The target is a BON domain-containing protein from an Armatimonadota bacterium, and the sequence used here may be just one domain of it. The site is mostly helical, spanning Ser3 to Arg19 and including Asn58, with the loop residues Phe59 and Gly60 alongside.

Target sequence: MGSWEDACLEAAVRQSLERDPNMAGSHIQIEVEAGRVCLRGFVRSTRQRERAFSVARNFGGTEGVEGDLLLTP

The binder is a nanobody with this starting sequence: QVQLVESGGGLVQAGGSLRLSCAASGSISSIVGMGWYRQAPGKERELVAAITIRGTIYYADSVKGRFTISRDNAKNTVYLQMNSLKPEDTAVYYCNFVDIDEGGGRYHLAYYWGKGTPVTVSS

Backbone model:
Amino acid sequence: MGSWEDACLEAAVRQSLERDPNMAGSHIQIEVEAGRVCLRGFVRSTRQRERAFSVARNFGGTEGVEGDLLLTP
Amino acid sequence: QVQLVESGGGLVQAGGSLRLSCAASGSISSIVGMGWYRQAPGKERELVAAITIRGTIYYADSVKGRFTISRDNAKNTVYLQMNSLKPEDTAVYYCNFVDIDEGGGRYHLAYYWGKGTPVTVSS
């Protein structure tokens, strides 16, 4: 609980997306508050959008995932 | 499988300075955060300072302006520079590393702790 735990979750989600070759070309901003992950930015496909939300949901400690990822093919 | 080694603690006069170091060894591939906690006798452990792999820094209000956290990515080492020390800073200081761990098809944050290094600030 607290901002440090949220900062660690944010860094973890960001690192996971950056290391995922299926996310190449995406530009995603990640904010976390009280375990709720917000994804905003741009993806290249609906598959990338689905992947980004899935990655965030797969972390233990995530209380929810929200946001808006705009499609820029 | 991760070993953390703290150093730099000791006895110091009020107003003095100490520099704590914590080095991680073992199988670490996904560090996302590093930090320092402290625990005085009879009190709960509290977060003092922390830094993410991306450079986001946190300080407890009681240490802002006096303590500085820094890191050396190449050495998997985190430092805490403690200046203008006060008797209320007396505690055992524990380093903490946060790593990404996979288990059961999900990701978890794994929190590793050092054994602690005592700091005593005398008036």

Numbering runs sequentially along each chain rather than following an antibody scheme. All structures and binding outcomes here are computed, not measured in the lab. Each round alters the parent, meaning the best design so far, and every substitution is in the binder.

## Round 1: position 51

Is Ile51 to Tyr better, worse or a tie? It is a predicted tie, so the parent stays. This CDR2 residue only grazes the target's Trp4, and the larger ring does no more.

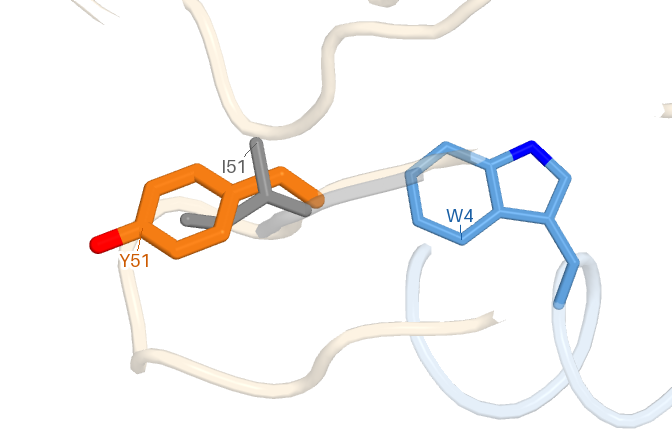
Ile51 to Tyr beside the target's Trp4, with the old side chain gray, the new one orange and target residues blue. Throughout, dashed lines are the polar contacts of just the one model drawn; only those that persist from model to model count as bonds in the text.

## Round 2: position 29

Would Ser29 to Tyr, in CDR1, bind less well than the parent? No, about as well, by prediction. The backbone hydrogen bond to the target's Arg19 fades to a glancing contact, while the binder's Tyr58 settles against the target's Trp4 and Ala7. These changes may offset each other.

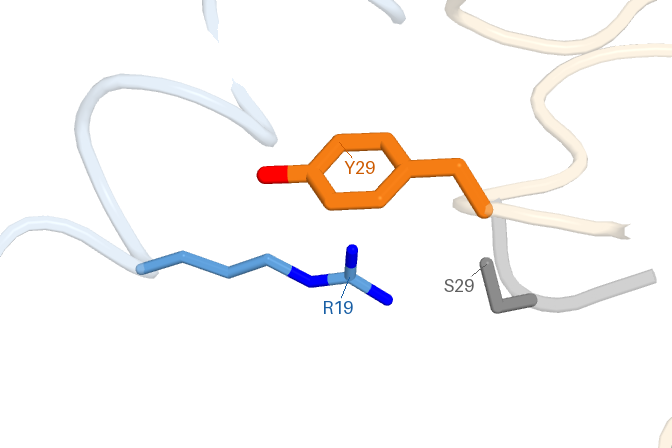
Ser29 to Tyr, with the target's Arg19.

## Round 3: position 34

Does Met34 to Leu make a weaker or stronger partner? Neither, the prediction suggests. Both hydrophobic side chains at this CDR1 position merely brush the target's Trp4.

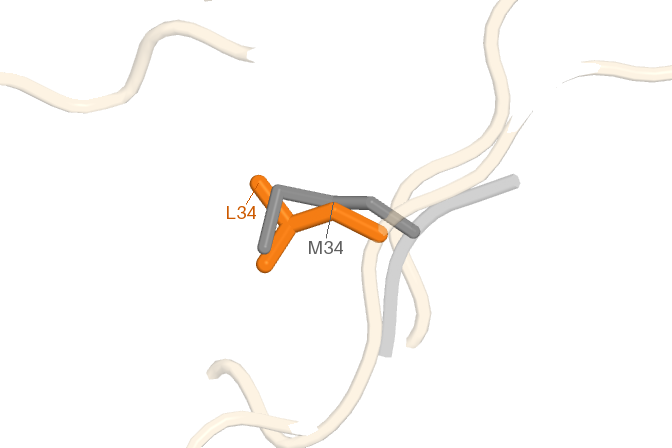
Met34 to Leu, with no target residue near enough to draw.

## Round 4: position 29

Would Ser29 to Gly bind more weakly or more strongly? The two are predicted to be roughly equal. Glycine keeps no steady contact with the target, so the backbone hydrogen bond to its Arg19 looks dispensable.

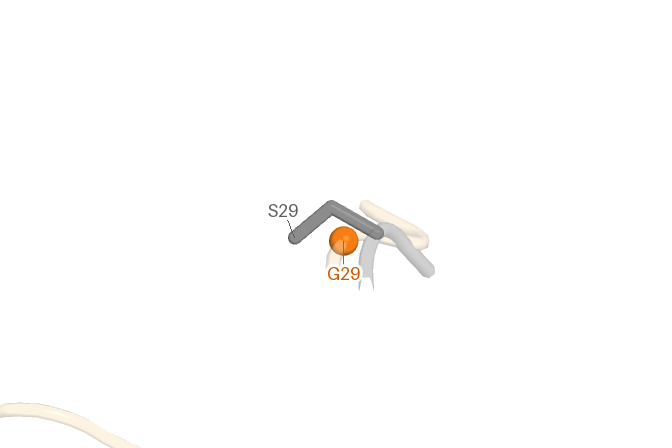
Ser29 to Gly, with no target residue within drawing range.

## Round 5: position 30

Is Ser30 to Ile, in CDR1, a gain, a loss or a tie? The computed result is a tie. A hydrogen bond to the target's Arg19 gives way to packing against Gln15 and Arg19, apparently an even trade.

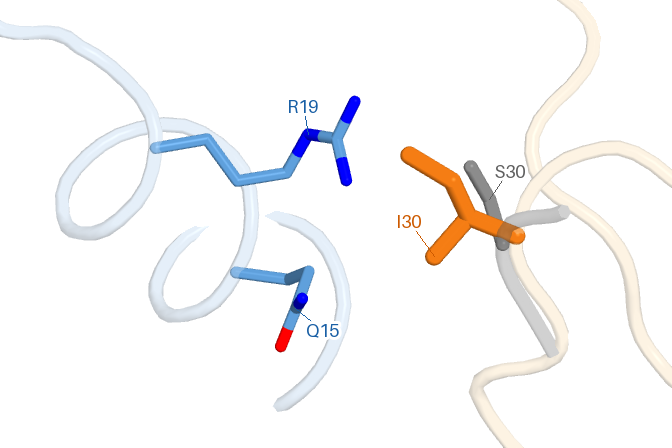
Ser30 to Ile, with the target's Gln15 and Arg19.

## Round 6: position 54

Would Arg54 to Tyr, in CDR2, bind less well than the parent? No, it is predicted to bind far better, and it becomes the parent.

Arginine lies against the target's Ala11 and Arg14 and forms a salt bridge with Glu18, but that puts its positive charge beside Arg14's. Tyrosine packs against Ala11, Arg14, Gln15 and Glu18, and hydrogen bonds to Glu18 and the Gln15 backbone. The binder's Thr52 also gains contact with Ala11. Broader packing and relief from repulsion probably outweigh the lost salt bridge.

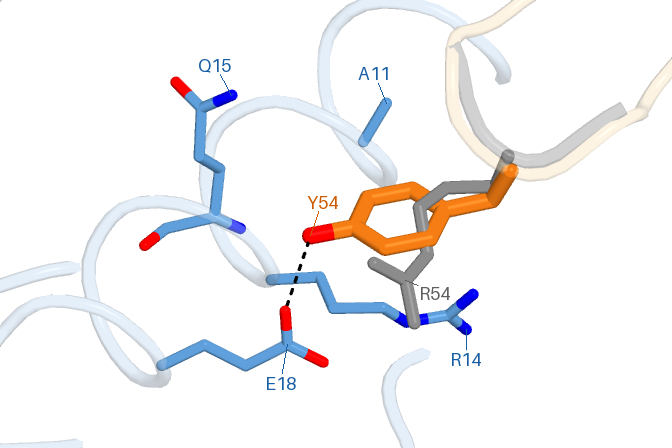
Arg54 to Tyr, with the target's Ala11, Arg14, Gln15 and Glu18.

## Round 7: position 28

Is the Ile28 to Phe variant a weaker or stronger partner? Neither, as modelled. This CDR1 position has no steady hold on the target before or after.

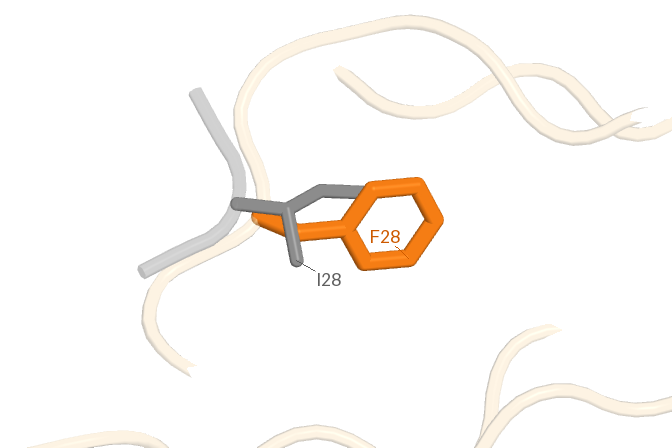
Ile28 to Phe, with no target residue close enough to show.

## Round 8: position 107

Would Tyr107 to His, in CDR3, weaken or strengthen binding? The prediction is about level. Histidine loses packing against the target's Asn58 but still rests on Phe59 and keeps the backbone-to-backbone hydrogen bonds with Asn58 and Gly60, which need no particular side chain.

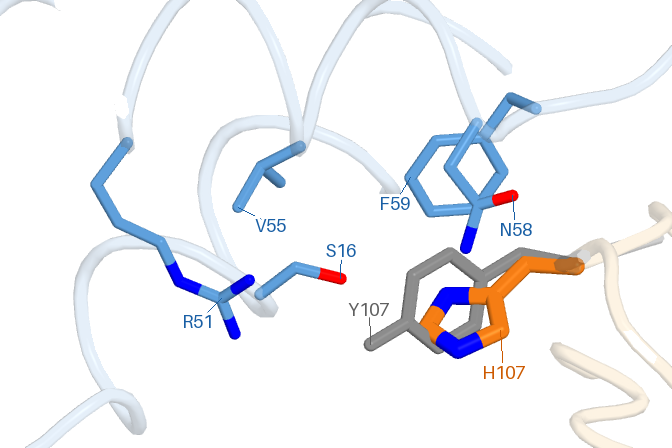
Tyr107 to His, with target residues including Asn58 and Phe59.

## Round 9: positions 31, 52 and 53

Are Ile31 to Arg, Thr52 to Tyr and Ile53 to Gln together better, worse or a tie? They are predicted to be far worse, and are dropped.

In the parent, CDR1's Ile31 grazes the target's Gln15, while in CDR2 Ile53 packs against Gln15 and Thr52 against Trp4, Ala7 and Ala11. The variant cannot be placed on the target with confidence. Tyrosine may be too bulky for threonine's spot, but no single substitution can be blamed.

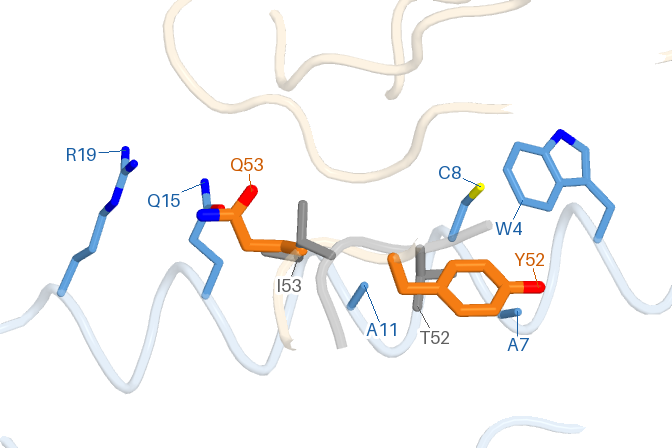
Thr52 to Tyr and Ile53 to Gln, with target residues including Trp4, Ala7, Ala11 and Gln15.

## Round 10: position 107

Would Tyr107 to Asn bind less well than the parent? No, it is expected to bind about as well. Like histidine, asparagine gives up packing on the target's Asn58 but keeps the backbone bonds and the Phe59 contact. The binder's Arg106 adds a hydrogen bond to the Phe59 backbone. An aromatic ring seems optional here.

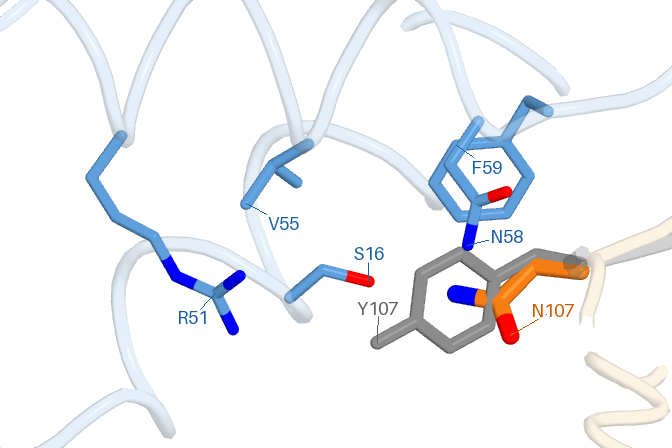
Tyr107 to Asn, with target residues including Asn58 and Phe59.

## Round 11: positions 102, 107 and 108

Do Glu102 to Ile, Tyr107 to His and His108 to Tyr, all in CDR3, make a weaker or stronger partner? Neither, by prediction. Position 102 still has no steady target contact. His107 keeps the backbone bonds and trades packing on Asn58 for a hydrogen bond to it. Tyr108 presses on the target's Gly60, which histidine only grazes, and the binder's Arg106 bonds to the Phe59 backbone. Extra contacts need not bring a gain.

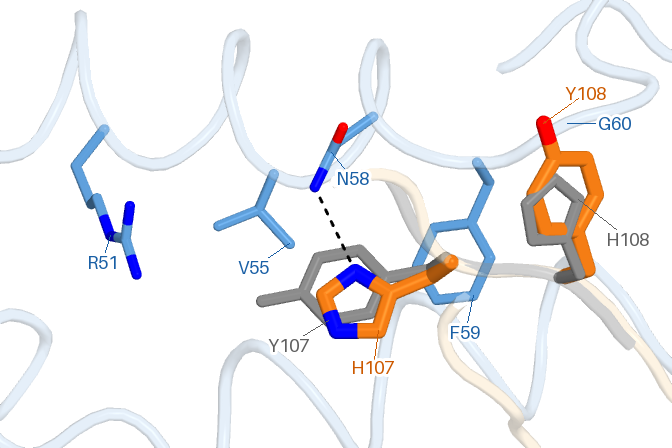
Tyr107 to His and His108 to Tyr, with target residues including Asn58, Phe59 and Gly60.

## Round 12: positions 58, 100 and 107

Would Tyr58 to Lys, Ile100 to Asp and Tyr107 to His bind more weakly or more strongly? More strongly, the prediction says, and all three enter the parent.

In CDR2, Tyr58 has no steady contact, whereas lysine packs against the target's Trp4 and hydrogen bonds to the Gly2 backbone. In CDR3, Asp100 keeps isoleucine's contact with Phe59 but loses Ala12, and His107 preserves tyrosine's contacts. The binder's Ser29 loses its bond to Arg19. His107 alone ties in round 8, which points toward the other two substitutions or the combination.

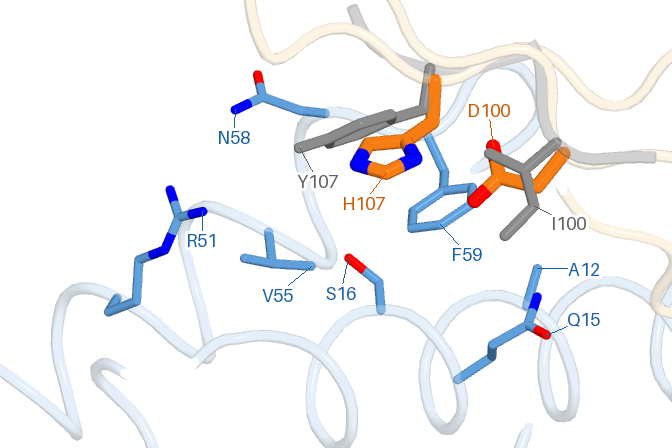
Tyr107 to His and Ile100 to Asp, with target residues including Ala12, Asn58 and Phe59.

## Round 13: position 52

Is Thr52 to Ala better, worse or a tie? It is computed to be far worse, so threonine stays.

Alanine reaches the target's Trp4 but no longer Ala7 or Ala11. The binder's Tyr54, Lys58 and His107 lose hydrogen bonds to the backbones of Gln15, Gly2 and Asn58 respectively, and new contacts from its Ser29, Thr56 and Asp100 do not compensate. Threonine probably fills a space against the helix that helps seat the whole interface.

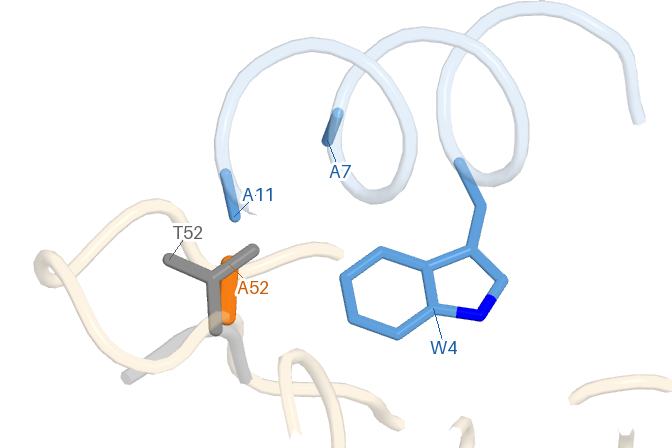
Thr52 to Ala, with the target's Trp4, Ala7 and Ala11.

## Round 14: positions 32, 54 and 98

Would Val32 to Leu, Tyr54 to Phe and Val98 to Met bind less well than the parent? Yes, far less well by prediction, and none is kept.

CDR1's Leu32 still meets the target's Ala11 and Ala12, and CDR3's Met98 still meets Cys8. Phe54 retains tyrosine's packing but, lacking the hydroxyl, makes neither hydrogen bond. The binder's Lys58 loses its bond to Gly2, and His107 loses its Asn58 backbone bond and Phe59 packing. The missing hydroxyl, crowding by the larger side chains, or both could be responsible.

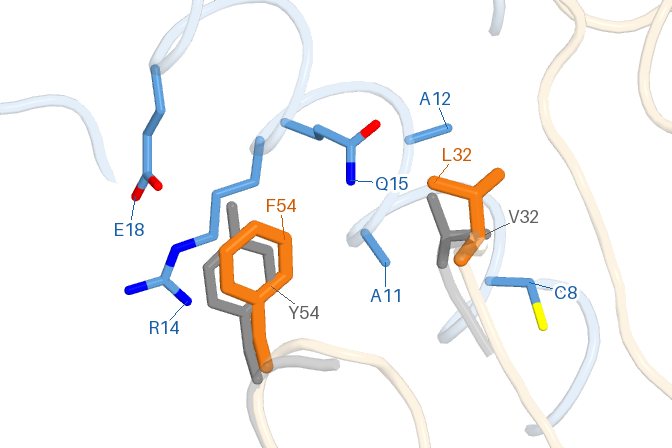
Tyr54 to Phe and Val32 to Leu, with target residues including Ala11, Ala12, Gln15 and Glu18.

## Round 15: position 111

Does Tyr111 to Asp, in CDR3, make a weaker or stronger partner? Stronger, as modelled, and it becomes the parent.

Tyrosine skims the target's Glu5 and Cys8, while aspartate makes no steady contact. The binder's Asp100 gains packing on Ala12, and its Ser29 regains the bond to Arg19 as Ser30 loses one. These small shifts do not clearly explain the gain.

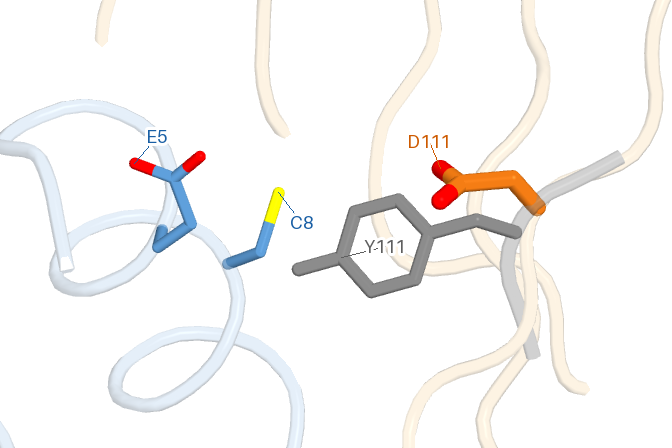
Tyr111 to Asp, with the target's Glu5 and Cys8.

## Round 16: positions 58, 101 and 107

Would Lys58 to Leu, Asp101 to Val and His107 to Pro weaken or strengthen binding? They are expected to weaken it, and the parent stands.

Leu58 packs on the target's Ser3 and Trp4, as lysine now does, and CDR3 position 101 has no steady contact either way. Pro107 still lies against Asn58 and Phe59, but the backbone bonds to Asn58 and Gly60 vanish, and the binder's Asp100 leaves Ala12. Proline lacks an amide hydrogen and constrains the backbone, making it a plausible culprit, though it is not tested alone.

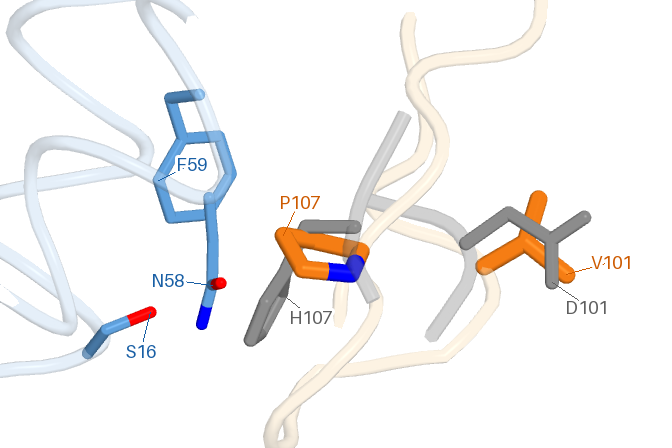
His107 to Pro and Asp101 to Val, with the target's Ser16, Asn58 and Phe59.

## Round 17: position 98

Is Val98 to Tyr a gain, a loss or a tie? It is a large predicted loss, so valine stays.

Both residues contact the target's Cys8, but with tyrosine the binder's framework residue Leu47 leaves Trp4 and its Asp100 leaves Ala12. The Arg19 hydrogen bond passes from the binder's Ser29 to Ser30. The ring probably pushes the surfaces apart, which would also fit methionine's presence in the poor variant of round 14.

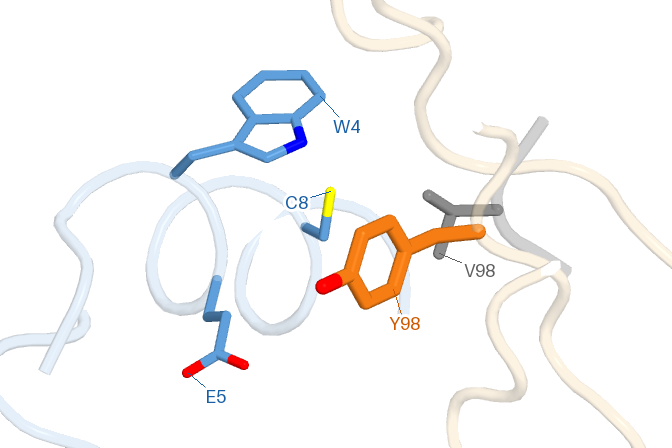
Val98 to Tyr, with the target's Trp4, Glu5 and Cys8.

## Round 18: position 100

Would Asp100 to Leu bind less well than the parent? Yes, according to the prediction, so aspartate stays. Leucine keeps contact with the target's Phe59 but loses Ala12. Aspartate also lacks that contact in the improved variant of round 12, so this is at best a partial explanation. A shorter, polar side chain may simply suit the spot.

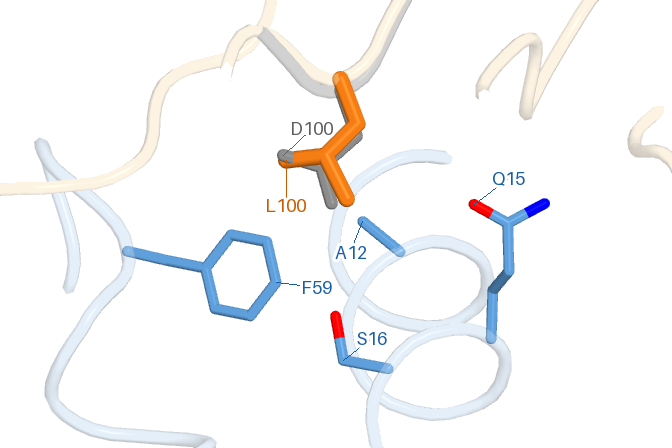
Asp100 to Leu, with the target's Ala12, Gln15, Ser16 and Phe59.

## What this target wants

The best design comes from round 15 and carries Arg54 to Tyr, Tyr58 to Lys, Ile100 to Asp, Tyr107 to His and Tyr111 to Asp. It is predicted to bind far better than the starting design, with a confidently modelled interface.

Its sequence: QVQLVESGGGLVQAGGSLRLSCAASGSISSIVGMGWYRQAPGKERELVAAITIYGTIKYADSVKGRFTISRDNAKNTVYLQMNSLKPEDTAVYYCNFVDDDEGGGRHHLADYWGKGTPVTVSS

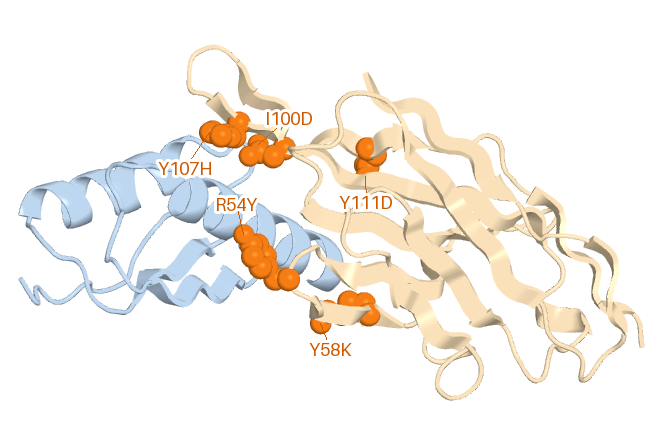
The final complex, with the target pale blue, the binder pale orange and side chains that differ from the start as orange spheres.

The predictions favor a close fit along the target's helix. The binder's Leu47, Ala50 and Lys58 meet Trp4, its Thr52 spans Trp4, Ala7 and Ala11, its Val32 covers Ala11 and Ala12, and its Val98 and Leu109 rest on Cys8. Compact side chains seem best here, threonine at 52 and valine at 98 in particular. At binder position 54, the predictions favor tyrosine, a neutral ring that packs beside the target's Arg14 and hydrogen bonds to Glu18.

At the target's loop, they favor a binder residue 107 that can pair its backbone with Asn58 and Gly60, and tyrosine, histidine and asparagine all serve. Aspartate is preferred to leucine at binder position 100 and to tyrosine at 111, for less clear reasons. The single substitutions tried at 28, 29, 30, 34 and 51 make little difference.

The predictions argue against arginine at binder position 54, shrinking 52 to alanine and placing a bulky ring at 98. Less certainly, because they appear only in combinations, they also discourage tyrosine at 52, phenylalanine at 54 and proline at 107.